Q: How can a nanobody grip a site where oily side chains lie among charged ones, covering the first kind without stranding the second? The target is a DUF370 domain-containing protein from Caldanaerobius.

Target: MFLHLVETKDIALKDVIAILDIDSFNNAECNIELLRHALINGRVEKLSDEESKSVIIANVDGKQVVYFSPFSSITLYKRAYIVDELNIL

Starting nanobody: EVQLVESGGGLVQAGESLRLSCAASGSIPGVLFSGWYRQPPGKQREGVAAITSGGSTTYAESVKGRFAISKANAKNTVYLQMNSLRPEDTAVYYCKVMSRKRVYWGQGTQVTVSS

A: It has to reckon with the target's nonpolar Ile22, Ile32, Leu39, Ile40, Val44 and Phe68, and with its charged Asp23, Arg36, Lys46 and Glu51. Numbering is sequential along each chain, with no antibody scheme. All structures and binding effects here are computed, and none has been measured.

Q: Each mutant builds on the current lead, initially the starting nanobody. What about the swaps Phe33Met and Lys101Ser? Phe33 rests against the target's Leu39 and Val44, and Lys101 against its Glu51.

A: Predicted binding is far weaker. No reliable pose emerges, so contacts cannot show which swap is responsible.

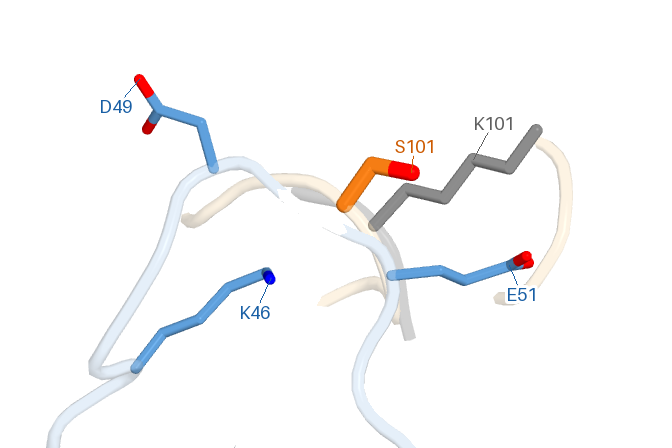
Lys101Ser is shown with the old side chain gray, the new one orange, and target Lys46, Asp49 and Glu51 blue. The close-ups each come from a single predicted structure, whose polar contacts are dashed; only those that persist from model to model count as bonds in the text.

Q: And Phe33Glu, Thr52Asn, Tyr59Arg and Ser99Arg? Unlike Phe33, the others only graze the target: Thr52 at Asn26 and Ile32, Tyr59 at Arg36 and Ile40, Ser99 at Lys46.

A: Predicted affinity is much lower. The pose is uncertain, but a carboxylate would plausibly suit the target's oily Leu39 and Val44 poorly.

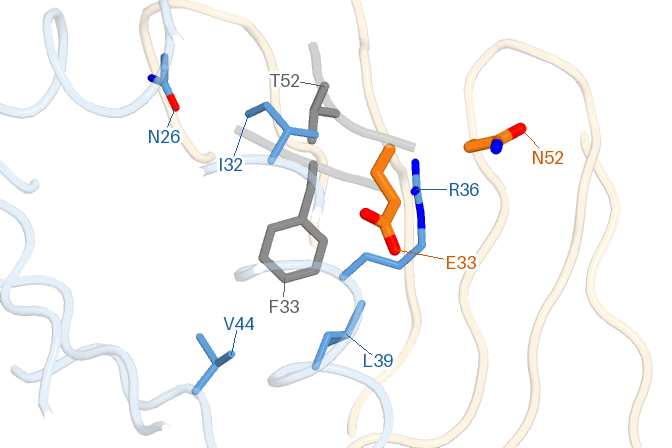
Phe33Glu and Thr52Asn appear with target Asn26, Ile32, Leu39 and Val44.

Q: What of Gly54Ser, Ser56Ala and Arg100Tyr? Gly54 brushes target Asn26, and Ser56 meets target Ile32. Arg100 lies against target Ile22, forms salt bridges with Asp23 and Glu51, and makes backbone hydrogen bonds with Lys46 and Ser52.

A: Predicted binding is weaker, with no dependable pose. Tyrosine cannot replace arginine's salt bridges, which may contribute.

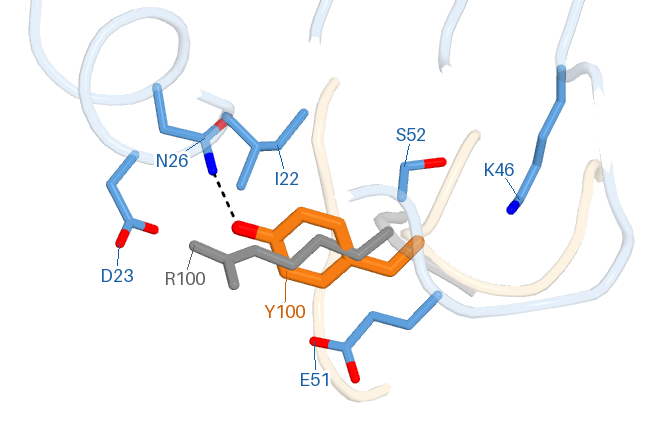
Arg100Tyr is drawn with target Ile22, Asp23, Glu51 and Ser52.

Q: How do Val31His, Leu32Tyr and Lys101Arg fare? Val31 skims target Asn26, Leu32 sits against target Ile22 and Phe68, and Lys101 meets target Glu51.

A: They give lower predicted affinity. The placement is unresolved, though tyrosine may be too bulky or polar for leucine's spot.

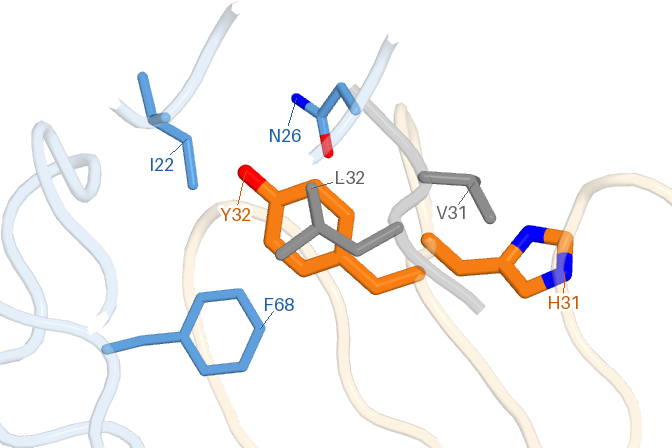
Leu32Tyr and Val31His are shown with target Ile22, Asn26 and Phe68.

Q: Suppose Ser56Trp, beside target Ile32, comes with Arg100Val, at the salt bridges to target Asp23 and Glu51?

A: Predicted binding becomes far weaker. There is no trustworthy pose, but short, neutral valine presumably leaves both acids without their partner.

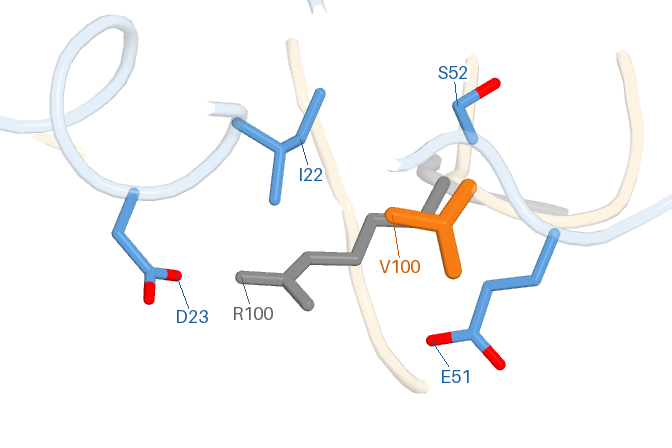
Arg100Val appears with target Ile22, Asp23, Glu51 and Ser52.

Q: What about Phe33Lys and Tyr59Trp, replacing the ring on target Leu39 and Val44 and the one near target Arg36 and Ile40?

A: Predicted affinity is far lower, and the pose is unsettled. Putting a charge on that nonpolar patch is again a likely cost.

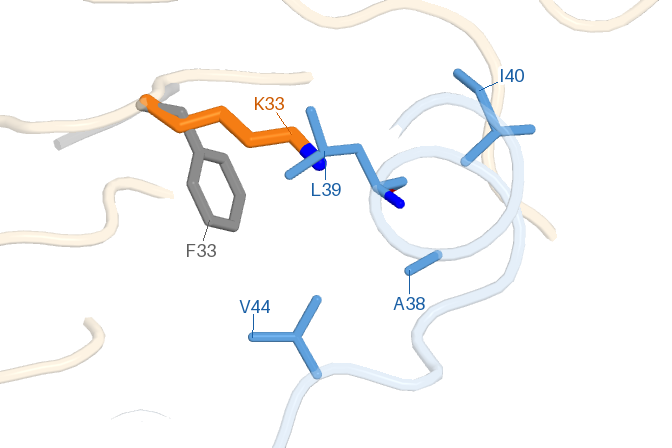
Phe33Lys is laid onto the earlier design's pose, with target Leu39, Ile40 and Val44.

Q: And Thr58Gln with Arg100Ala? Thr58 hydrogen-bonds to target Arg36 and touches target Ile40, while Arg100 pairs with the two acids.

A: This mutant has much weaker predicted binding and no reliable pose. Every replacement of Arg100 so far accompanies a loss, suggesting that it matters, although none is isolated.

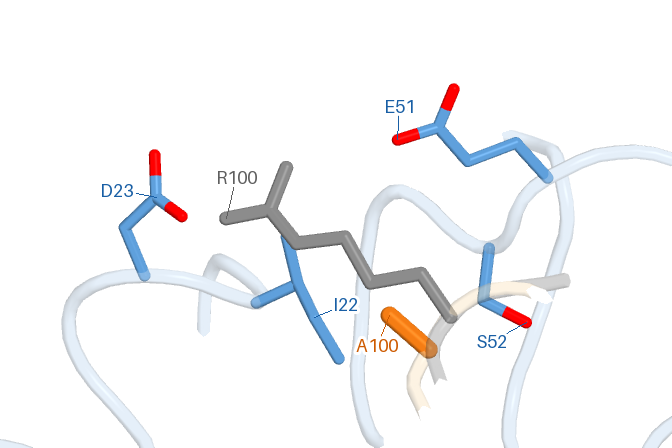
Arg100Ala is drawn with target Ile22, Asp23, Glu51 and Ser52.

Q: What happens with Leu32Trp, Thr52Ile, Ser53Gly and Ser99Trp? Leu32 contacts target Ile22 and Phe68, Ser53 hydrogen-bonds to target Asn26, and the other two hardly reach the target.

A: Predicted affinity is lower. Without a firm pose, crowding by tryptophan and loss of Ser53's hydroxyl are only possibilities.

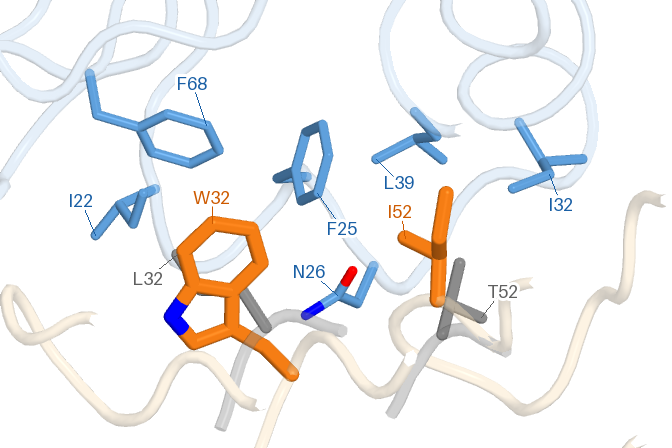
Leu32Trp and Thr52Ile are laid onto the earlier design's pose, with target Ile22, Asn26, Ile32 and Phe68.

Q: How about Gly30Lys, Thr52Asn, Thr58Val and Arg102Ala? Gly30 has no steady contact, Thr52 grazes target Asn26 and Ile32, Thr58 hydrogen-bonds to target Arg36, and Arg102 brushes target Lys46.

A: Predicted binding is stronger, and this becomes the current lead. Lys30 forms a salt bridge with target Glu51, and Asn52 settles against target Ile32, whose backbone now bonds to binder Ser56. Val58 gives up its hydrogen bond but contacts target Ile32, Glu33, Arg36, Leu39 and Ile40. The added charge pair and packing probably outweigh the losses, which include binder Glu61's salt bridge to Arg36.

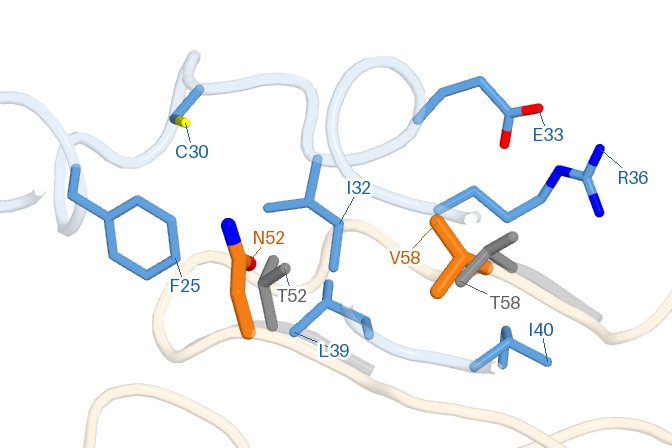
Thr58Val and Thr52Asn appear with target Ile32, Glu33, Arg36, Leu39 and Ile40.

Q: From there, what do Phe33Tyr and Asn52Gly do? Phe33 covers target Leu39 and Val44, and Asn52 leans on target Ile32.

A: Predicted affinity is higher, so both carry forward. Tyr33 meets target Leu39 and Phe68, while Gly52 scarcely reaches Ile32. Target Arg36 gains a hydrogen bond from binder Tyr59's backbone and recovers its bridge to binder Glu61, although binder Val58 and Met98 each lose a packing contact. Tyrosine keeps the six-membered ring, and glycine may give it room.

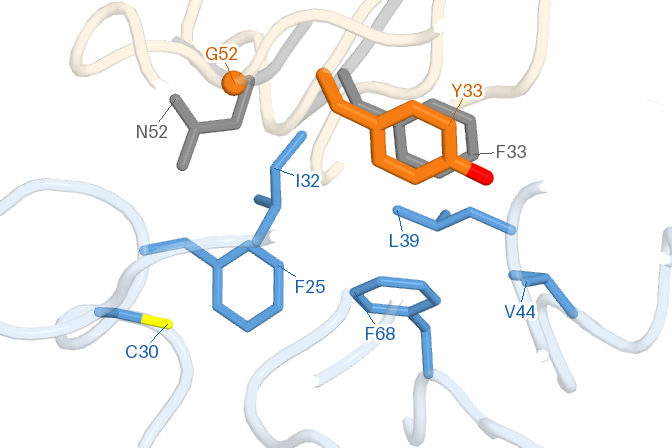
Phe33Tyr and Asn52Gly are shown with target Ile32, Leu39, Val44 and Phe68.

Q: And Ser56Thr, Tyr59Phe and Ser99Glu? Ser56 skims target Asn31 and Ile32, Tyr59's backbone bonds to target Arg36, and Ser99 brushes target Lys46.

A: Predicted binding is much weaker. No dependable pose results, and the old contacts do not explain so large a drop.

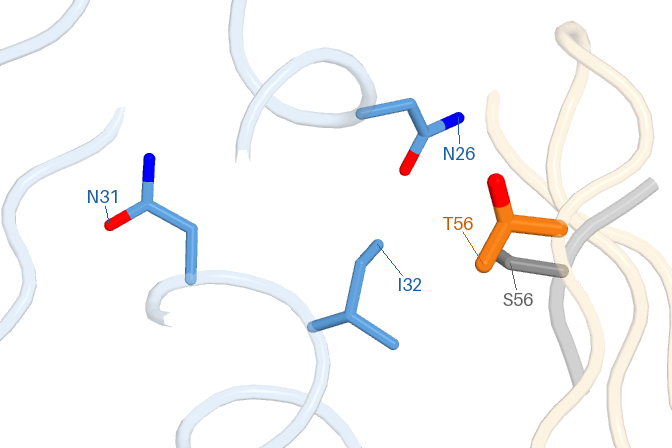
Ser56Thr is drawn with target Asn26, Asn31 and Ile32.

Q: What of Ile51Thr, Tyr59Val and Lys101Arg? Ile51 grazes target Ile32, Tyr59 holds that backbone bond, and Lys101 rests on target Glu51.

A: Predicted affinity is essentially unchanged, and the current lead stays. Thr51 and Arg101 make only light contact, while Val59 keeps the bond to target Arg36, presumably because a backbone bond needs no ring.

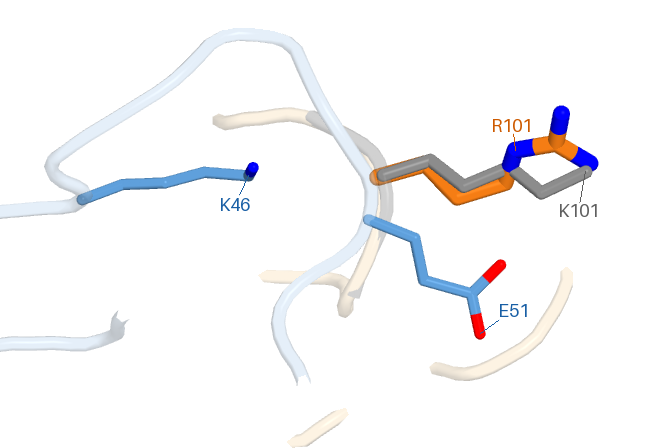
Lys101Arg appears with target Lys46 and Glu51.

Q: How do Val31Pro, Tyr33His, Thr57Met and Ala102Tyr fare? Tyr33 contacts target Leu39 and Phe68, and the others brush target Asn26, Glu33 and Lys46, respectively.

A: Far weaker binding is predicted, with an uncertain pose. Smaller, more polar histidine may cover the patch poorly, and proline could distort CDR1.

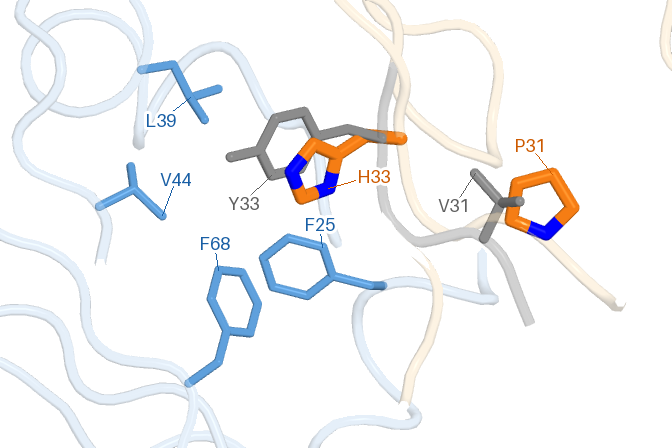
Tyr33His and Val31Pro are laid onto the earlier design's pose, with target Leu39, Val44 and Phe68.

Q: What about Gly54Lys, Tyr59Asp and Met98Phe? Gly54 lacks a steady partner, Tyr59's backbone bonds to target Arg36, and Met98 lies against target Lys46 and Phe68.

A: Predicted affinity is higher, making this the current lead. Lys54 reaches target Asn27. Asp59 keeps the backbone bond and adds a salt bridge to Arg36, as binder Glu61 loses its own. Phe98 spans target Val44, Lys46 and Phe68, while binder Tyr33 shifts from Phe68 to Val44. Charge pairing and fuller nonpolar coverage may both help.

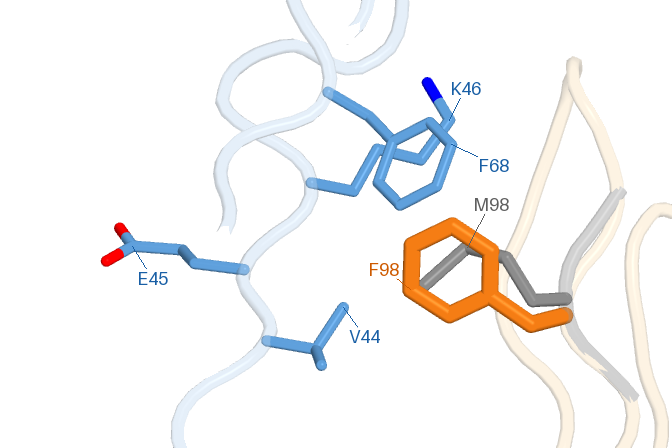
Met98Phe is shown with target Val44, Glu45, Lys46 and Phe68.

Q: And Lys30Gly, Ser53Lys, Val58Thr and Ala102Arg? Lys30 pairs with target Glu51, Ser53 bonds to target Asn26, Val58 meets target Ile32, Glu33 and Arg36, and Ala102 skims target Lys46.

A: Predicted binding is far weaker. The Glu51 bridge and Asn26 bond disappear, as does binder Asp59's salt bridge. Thr58 keeps its packing and adds a hydrogen bond to target Glu33, so the lost polar contacts seem the likelier cause.

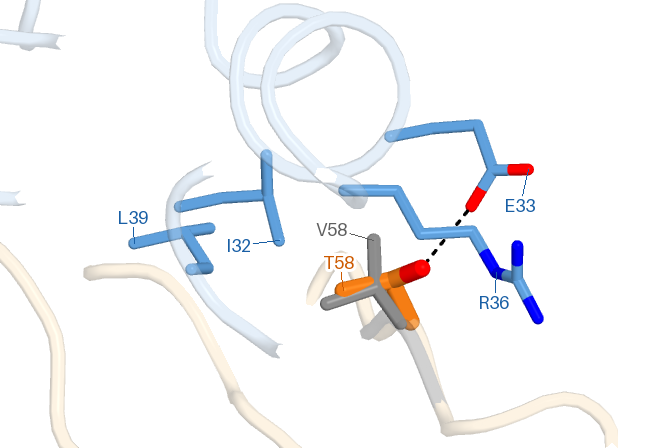
Val58Thr is drawn with target Ile32, Glu33, Arg36 and Leu39.

Q: What do Ser53Thr and Ser56Tyr do? Ser53 bonds to target Asn26, and Ser56 grazes the target from Glu29 to Ile32.

A: The pair lowers predicted affinity. Tyr56 gains contact with target Cys30 and Glu33, but Thr53 loses the hydrogen bond and binder Tyr33 leaves target Val44. Threonine's extra methyl may misalign its hydroxyl.

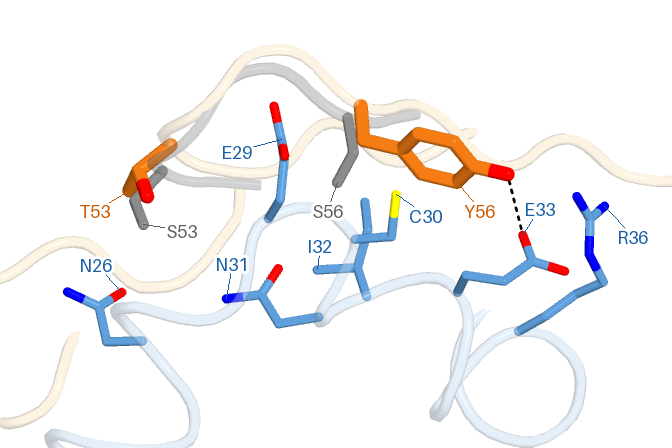
Ser56Tyr and Ser53Thr appear with target Asn26, Cys30, Ile32 and Glu33.

Q: How about Val31Glu, Leu32Ile, Tyr33Ser and Gly52Tyr? Leu32 contacts target Ile22, Asn26 and Phe68, and Tyr33 covers target Ile32, Leu39 and Val44. Val31 just brushes target Asn26, and Gly52 target Ile32.

A: Predicted affinity is much lower, with no reliable pose. Serine probably leaves the oily patch uncovered, though the other swaps may share the blame.

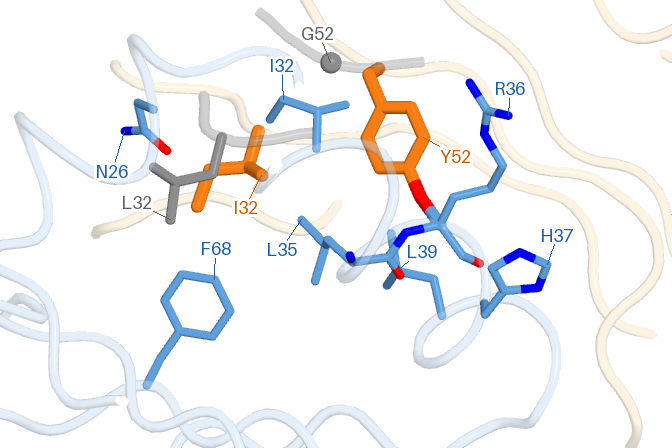
Leu32Ile and Gly52Tyr are shown with target Asn26, Ile32, Leu39 and Phe68.

Q: Which design comes out best overall?

A: The one carrying Gly30Lys, Phe33Tyr, Thr52Gly, Gly54Lys, Thr58Val, Tyr59Asp, Met98Phe and Arg102Ala. Its predicted binding is far stronger than the starting nanobody's, and its interface is modelled with confidence.

Final nanobody: EVQLVESGGGLVQAGESLRLSCAASGSIPKVLYSGWYRQPPGKQREGVAAIGSKGSTVDAESVKGRFAISKANAKNTVYLQMNSLRPEDTAVYYCKVFSRKAVYWGQGTQVTVSS

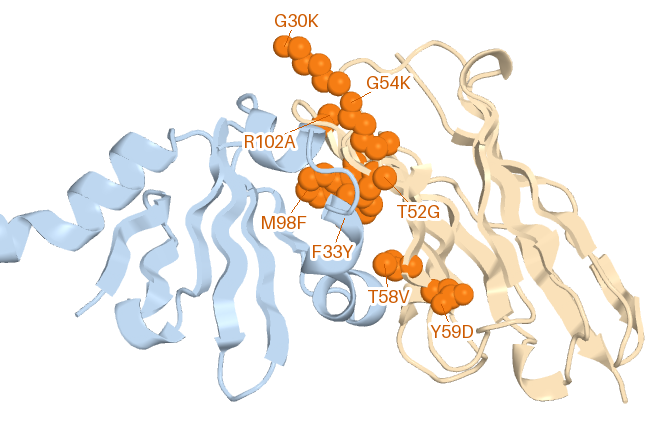
The final complex shows the target pale blue, the binder pale orange, and side chains that differ from the start as orange spheres.

Q: So what does this target want from a binder?

A: The predictions favor a nonpolar center: binder Leu32 on target Ile22 and Phe68, six-membered aromatic rings at binder positions 33 and 98 over target Leu39, Val44 and Phe68, and binder Val58 against target Ile32 and Arg36. Around it they favor matched polar partners, with binder Arg100 at target Asp23, Lys30 at target Glu51, Asp59 at target Arg36 and Ser53 at target Asn26. The binder's framework Tyr37 and Gly47 add hydrogen bonds to the target's backbone.

They disfavor replacing binder Arg100, Ser53 or Leu32, and putting anything but phenylalanine or tyrosine at binder position 33, among the residues tried. Every mutant combines swaps, so each single-position preference remains an inference.